Substitutions in a minibinder against cerato-platanin

The starting design is a 93-residue minibinder that lays its fourth strand and second helix against surface loops of its target, a cerato-platanin from Teratosphaeria. All structures and outcomes here come from a model that predicts structure, and none has been measured in an assay.

Target sequence: MKTSIATTLLAAASYAAATRVSYDTVYSDKSLSLTRTPCSYGSNGLMTKYGWKNVGEIPTKYVGGSSDVAAWNSDKCGQCYQVDYNGKTIHMLAIDYAGNGLNIAKGGLDELTNGNAYYIGVIDATVTKVDLGSCLTGSSKREATFKA

Starting design: MEFSFEDIRIKYDVKDGILKIFVKLKDEDGKEKPMPFNLNLKEFKADPDEFLKHFFDYVWYNYRKGNKKEKKKFKKAMKKFIKELKKYVKKYE

The predicted pose of the binder on its target:
């Protein structure tokens, strides 16, 4: 059998979607105020748009930072990212900038790595921008999905 | 235009109706944090103090994590920066 499967993955330019994903425990802190982030106020701010004051008020499983959130009040504040790694999928809602790729809640990287976020530190994953409803949980997810 | 205070450096400029503020700071752990702002100049001039309150909180949190002794000096420096910024933007429509 040919061993070109790795070459096919590299040639599929979808390694442009091979994005560095690291973690920071700050994103596991439910009390983290959004005023400490570039996604607080302004027309694109999450406090402005949704009234969320801290991470715990956001109806989402995982938050984090993205390099697409390039500045305060970025239009990528609240962007939902699908992160695929070794057959596993999570969603991360951006509340912050990151220097390179995504920097997510530890629980998200643990889910992708079978509990090994601490040891691995950073992965290269397929990252796709998706609708906000994919990040939202409970009734918030149903509302976003229903009213498409 | 530039403003400096300890481990904080701020460059600011107006281009094409955008007020660009670029903050670089080094926190207590020596970690560098770039904090860029791209503000609609017209909106900023209409209510600068509401934005600047949030600017102050965001920069402070990332600078010294609530070190009370340093907060007093930081406040004085930021008031100076804010005064200079407000004067600077008056030159533009």
């Amino acid at each position: 059998m040919k061993t070109s499967i790795a070459t096919t993955l590299l040639a599929a330019a979808s390694y442009a979607a091979a994005t560095r994903v690291s973690y920071d425990t700050v994103y596991s802190d439910k009390s983290l105020s959004l005023t400490r982030t570039p996604c607080s106020y302004g027309s694109n701010g999450l406090m402005t748009k949704y009234g969320w004051k801290n991470v715990g008020e956001i109806p989402t499983k995982y938050v984090g930072g993205s390099s697409d959130v390039a500045a305060w009040n970025s239009d990528k504040c609240g962007q939902c990212y699908q992160v695929d790694y070794n057959g596993k999928t999570i969603h991360m809602l951006a509340i912050d900038y990151a220097g390179n790729g995504l920097n997510i809640a530890k629980g998200g990287l643990d889910e992708l790595t079978n509990g090994n976020a601490y040891y691995i530190g950073v992965i290269d994953a397929t990252v796709t921008k998706v609708d906000l409803g994919s990040c939202l949980t409970g009734s918030s997810k149903r509302e976003a999905t229903f009213k498409a | 235009m530039e403003f400096s205070f300890e481990d904080i450096r701020i460059k600011y400029d107006v281009k094409d109706g955008i007020l660009k503020i670029f903050v670089k700071l080094k926190d207590e752990d020596g970690k560098e944090k770039p904090m860029p702002f791209n503000l609609n100049l017209k909106e900023f001039k209409a209510d600068p103090d509401e934005f600047l309150k949030h600017f102050f909180d965001y920069v402070w949190y990332n600078y010294r994590k609530g070190n009370k002794k340093e907060k007093k000096k930081f406040k004085k420096a930021m008031k100076k920066f804010i005064k200079e910024l407000k004067k600077y933007v008056k030159k533009y429509e």

Along the binder's strand, Pro34 rests on target Tyr97, while Pro36 lies against target Ala71 and forms a backbone-to-backbone hydrogen bond with target Trp72. Binder Phe37, Leu39 and Phe51 gather around that same tryptophan. From the helix, His54 meets target Tyr41, Tyr61 meets target Arg36, and Tyr58 spans target Arg36, Thr37, Pro38 and Trp72. Each trial makes substitutions in the template, the best binder so far, beginning with this design.

Trial 1, P36V/Y58F, is predicted to be severely damaging. The model finds no reliable placement for the variant, so its contacts cannot be read. Valine removes the proline ring that may hold the strand in shape for bonding to target Trp72, and phenylalanine removes a hydroxyl from the helix face. This trial alone cannot separate the two effects.

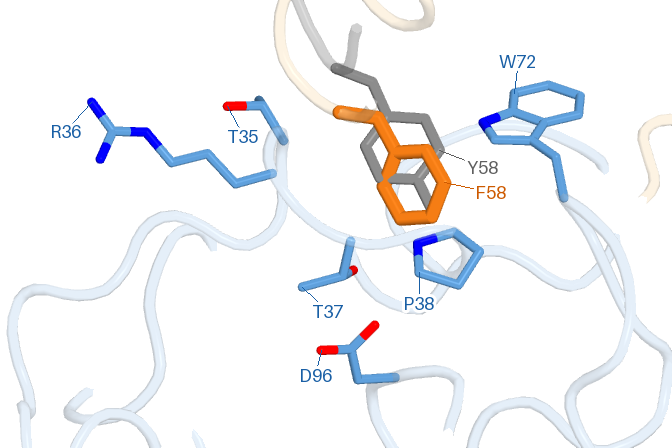
Y58F beside target Arg36, Thr37, Pro38 and Trp72, with the old side chain in gray, the new one in orange and target residues in blue. The close-ups each come from a single predicted structure, whose polar contacts are dashed; the description keeps to bonds found in a majority of the models.

In trial 2, K33F/P34N is also predicted to be highly damaging. Binder Lys33 has no consistent partner in the template, whereas Pro34 lies on target Tyr97. Trading a rigid, nonpolar ring for asparagine may spoil that contact, but the variant's position is uncertain, and the bulky new phenylalanine could also be responsible.

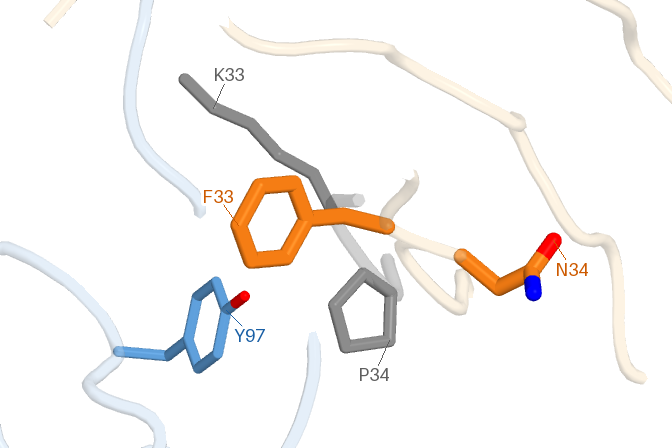
P34N and K33F near target Tyr97, with the variant laid onto the template's pose.

Trial 3 makes Y58F/K91E, which is predicted to be advantageous. Binder Phe58 keeps the tyrosine's contacts and adds target Tyr97. Binder Pro36 now touches that tyrosine too and hydrogen-bonds to it through the backbone, and binder Lys31 gains a salt bridge with target Asp24. Position 91 stays off the interface, so the likelier explanation is that a ring without a hydroxyl fits better among the target's proline and aromatic side chains, though neither substitution is tested alone. Both enter the template.

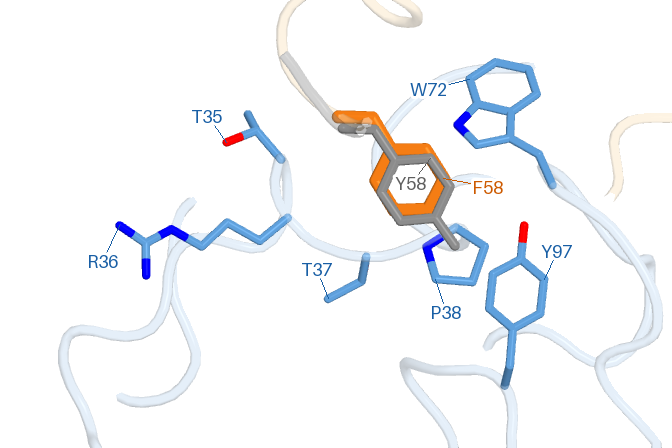
Y58F among target Arg36, Thr37, Pro38, Trp72 and Tyr97.

For trial 4, P36A/F37Y, the prediction is severely damaging. In the template, binder Pro36 engages target Ala71, Trp72 and Tyr97, and Phe37 leans on the tryptophan. The variant has no dependable binding mode. Alanine may loosen the strand, or the added hydroxyl may be awkward to accommodate.

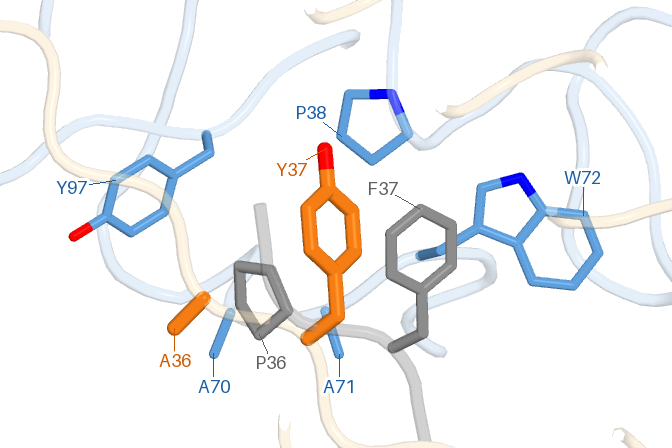
P36A and F37Y with target Pro38, Ala71, Trp72 and Tyr97.

F37G, alone in trial 5, is predicted to be damaging. Glycine only grazes target Trp72, where the phenyl ring had made firm contact. Binder Glu43 gains a hydrogen bond to target Ser43, but binder Lys31 loses its salt bridge and binder Asn62 its hydrogen bond to the backbone of target Arg36. The tryptophan appears to need the cover that the ring provides.

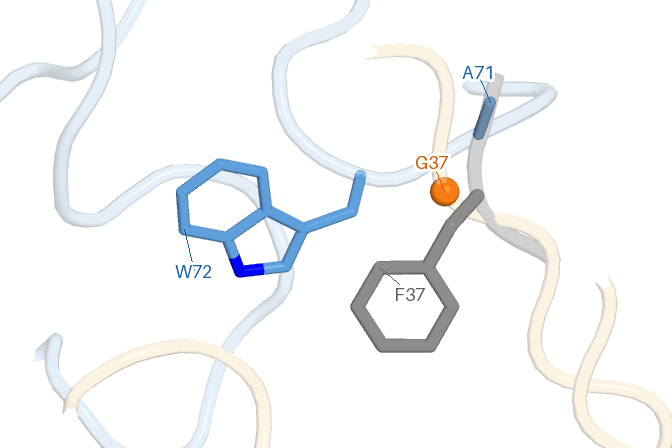
F37G beside target Ala71 and Trp72.

Trial 6 introduces M35K/F51Y and is predicted to be very damaging. Template Met35 lies against target Tyr97 and Phe51 against target Trp72. Both replacements are more polar, and the lysine may bring a charge where it is costly to bury. The model cannot place this variant with confidence, however, so the cause remains open.

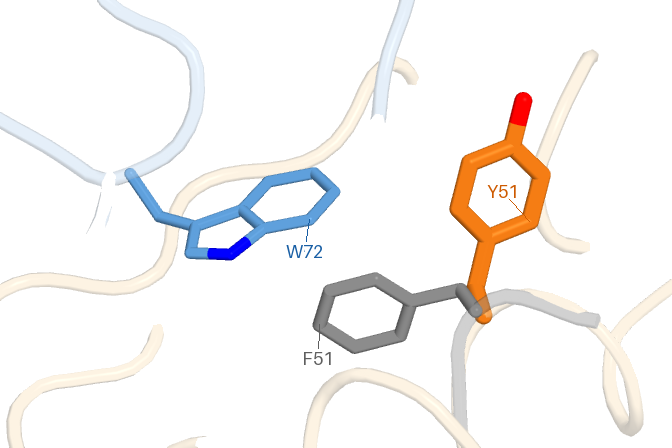
F51Y near target Trp72, with the variant overlaid on the template's pose.

P48F/F58Y, in trial 7, is predicted to be strongly damaging. Binder Pro48 has no regular contact with the target, Phe58 sits at the heart of the interface, and again no trustworthy complex emerges. The result fits a preference for phenylalanine at 58, but the starting design docks with tyrosine there, so replacing the helix's proline may also matter.

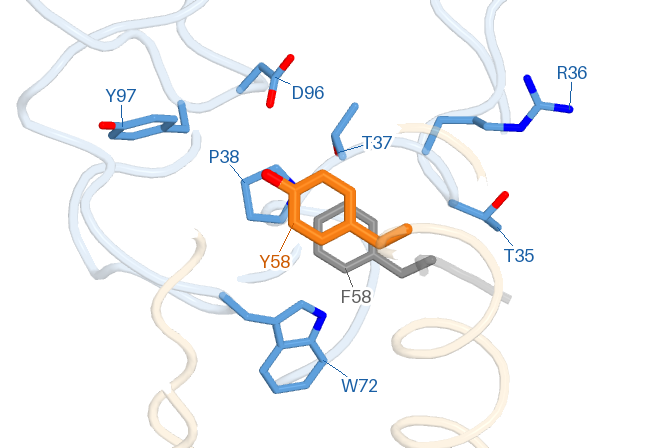
F58Y among target Arg36, Pro38, Trp72, Asp96 and Tyr97.

Trial 8 is the single substitution N62K, predicted to be advantageous. The asparagine's hydrogen bond to the backbone of target Arg36 gives way to a salt bridge from the longer, positively charged lysine to target Asp96. The binder also shifts: its Asp27 meets target Gly99, and its Glu28 touches target Ala98 and hydrogen-bonds to the Gly99 backbone. These gains seem to outweigh the loss of binder Lys31's salt bridge and of binder Pro36's contacts with target Tyr97. N62K is carried forward.

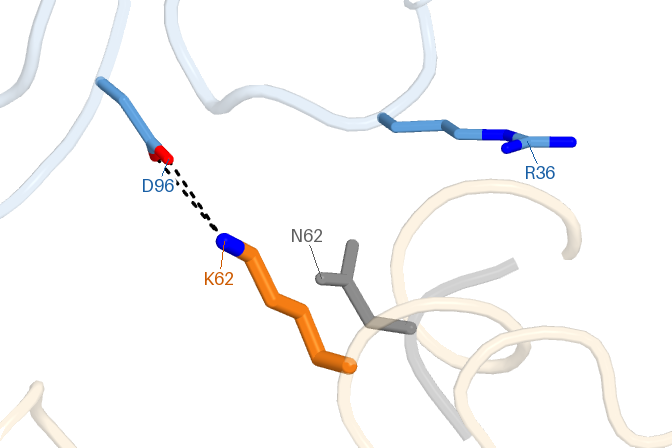
N62K with target Arg36 and Asp96.

In trial 9, K33N/K62N is predicted to be severely damaging. Binder Asn62 returns to target Arg36 at the expense of the salt bridge with target Asp96. The shorter Asn33 loses the hydrogen bond that Lys33 makes to the backbone of target Gly99, and binder Glu28 loses one to the backbone of target Asn100. Both substitutions thus give up contacts with the same target loop, which plausibly accounts for the result.

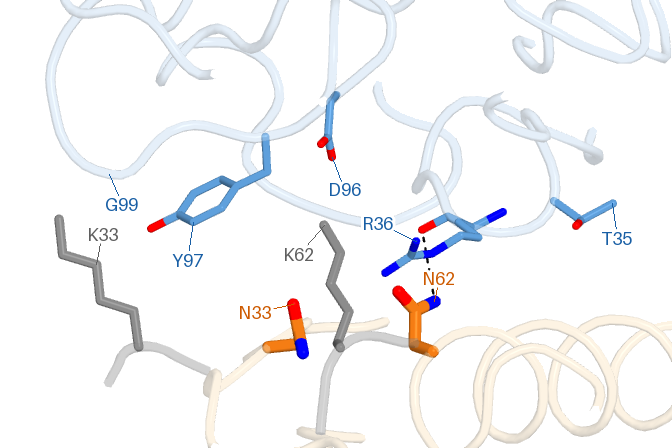
K62N and K33N near target Arg36, Asp96, Tyr97 and Gly99.

Trial 10, E6D/F51D, is predicted to be highly advantageous. Binder position 6 is off the interface before and after. Asp51 still touches target Trp72, and binder His54, Phe55 and Phe58 all gain packing against it relative to the template. Aspartate is an unusual replacement for a ring beside a tryptophan, but its smaller size may let the helix settle closer. That remains an inference, since the substitutions come together. Both join the template.

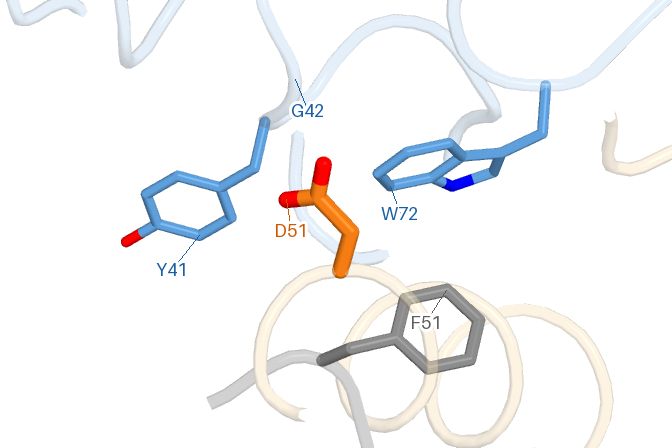
F51D with target Tyr41, Gly42 and Trp72.

Trial 11 repeats F37G on this template, where it is predicted to be severely damaging. Glycine makes only glancing contact with target Ala71 and Trp72, and the binder moves. Its Asn38 gains backbone hydrogen bonds with target Trp72 and Asn73, but its Leu25 and Lys26 let go of target Tyr97, and its Asp27 leaves target Gly99. Phe37 therefore seems to help position the whole binder, in addition to covering the tryptophan.

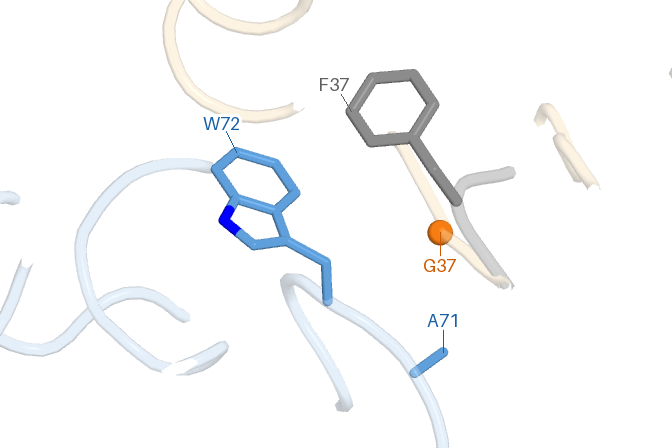
F37G next to target Ala71 and Trp72.

L39I/F56M, in trial 12, is predicted to be tolerated, with essentially no change. Binder Leu39 no longer touches the target consistently in this template, and neither does Phe56 or either replacement. Exchanging nonpolar side chains outside the contact surface apparently matters little here. The template is kept.

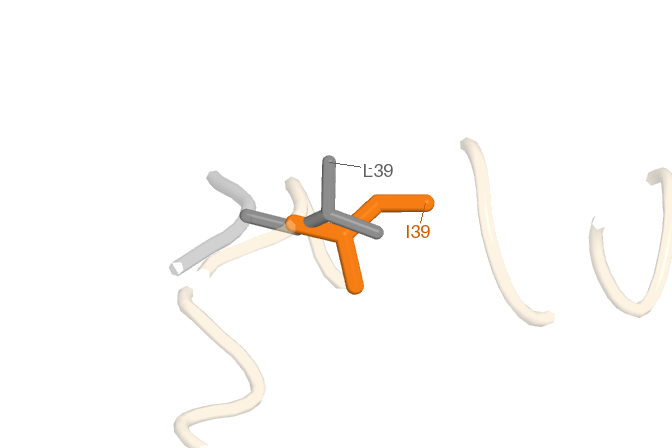
L39I, with no target residue close enough to be drawn.

Trial 13 combines F37G/Y61D and is predicted to be very damaging. Binder Asp61 still touches target Arg36, as the tyrosine did, and binder Glu43 gains a hydrogen bond to target Ser43. Otherwise the binder shifts and trades contacts as in trial 11. F37G alone suffices for damage of this size, so little can be concluded about Y61D.

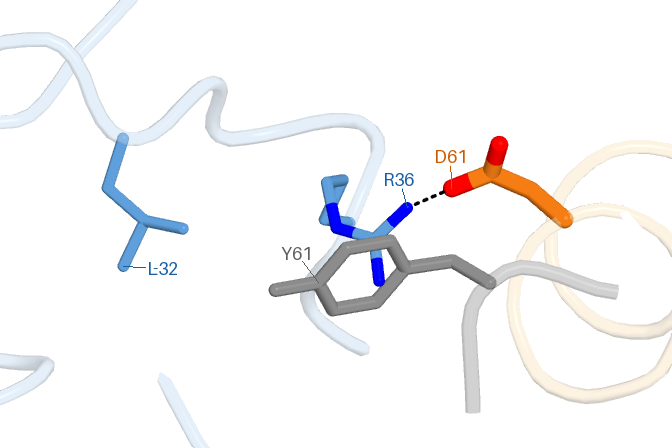
Y61D beside target Leu32 and Arg36.

With F37G/E43Q, trial 14 is likewise predicted to be severely damaging. Binder Gln43 just brushes target Ser43, where the glutamate had no lasting contact. This does not make up for the missing ring on target Trp72, and the binder's third strand again loses its hold on target Tyr97 and Gly99.

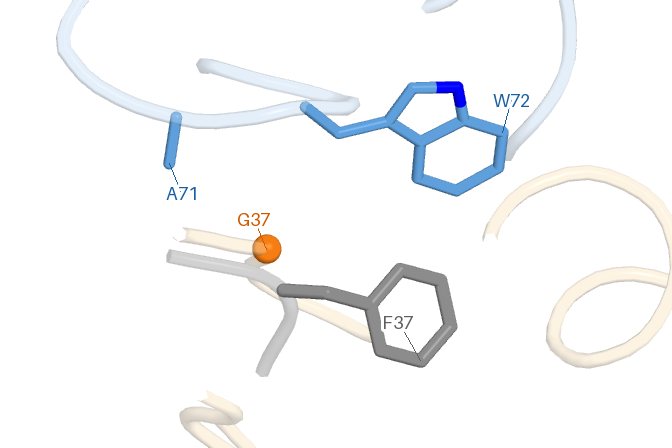
F37G with target Ala71 and Trp72.

In trial 15, R9K/Y61D is predicted to be highly damaging. Neither residue at binder position 9 engages the target. Asp61 scarcely reaches target Arg36, and binder Phe58 and Lys62 lose their packing against target Tyr97. Although aspartate could in principle pair with arginine, no salt bridge appears. A broad ring lying along the arginine probably serves better, though an effect of R9K cannot be excluded.

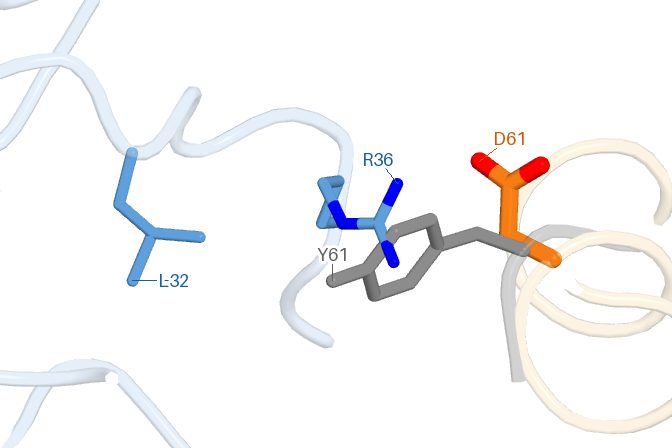
Y61D near target Leu32 and Arg36.

Trial 16, E28D/P36D, is predicted to be damaging. Binder Asp28 keeps the glutamate's salt bridge with target Arg20 and its contacts with target Gly99 and Asn103, and adds a hydrogen bond to target Ser22. Being shorter, it no longer reaches target Ala98 or the backbone of target Asn100. Binder Asp36 retains the proline's contacts but lacks its rigidity. Either the lost reach or the looser strand could explain the outcome.

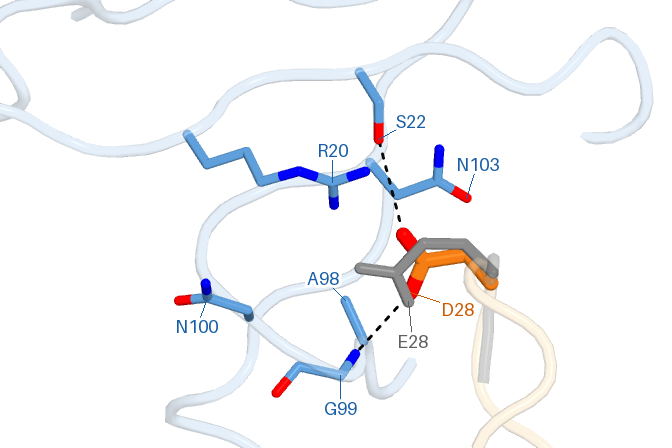
E28D among target Arg20, Ser22, Ala98, Gly99, Asn100 and Asn103.

The best design overall is the template from trial 10, which carries E6D/F51D/Y58F/N62K/K91E. It is predicted to be far better than the start, and its interface is modelled with confidence.

Final design: MEFSFDDIRIKYDVKDGILKIFVKLKDEDGKEKPMPFNLNLKEFKADPDEDLKHFFDFVWYKYRKGNKKEKKKFKKAMKKFIKELKKYVKEYE

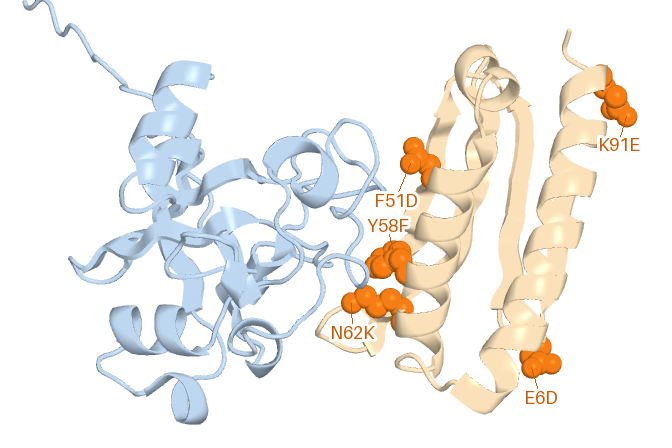
The whole final complex, with the target in pale blue, the binder in pale orange and side chains that differ from the start as orange spheres.

The predictions favor a binder that surrounds target Trp72 and Tyr97 with mostly nonpolar side chains. Binder Met35 and Phe58 each touch both, along with target Pro38, while Phe37, His54 and Phe55 enclose the tryptophan and Leu25 covers the tyrosine. They favor proline at binder position 36, whose backbone pairs with target Trp72, and tyrosine at 61 against target Arg36. Phenylalanine at 58 and a small aspartate at 51 also appear preferable, although the evidence at all four positions comes from paired substitutions.

Around this core, the predictions favor long charged side chains: binder Lys62 reaching target Asp96, binder Lys33 beside target Gly99, and binder Glu28, supported by Asp29, reaching target Arg20. The clearest thing to avoid is glycine at binder position 37. Variants that replace the binder's prolines at 34 or 36, put a charge at 35, or shorten 28, 61 or 62 are also predicted to fare worse.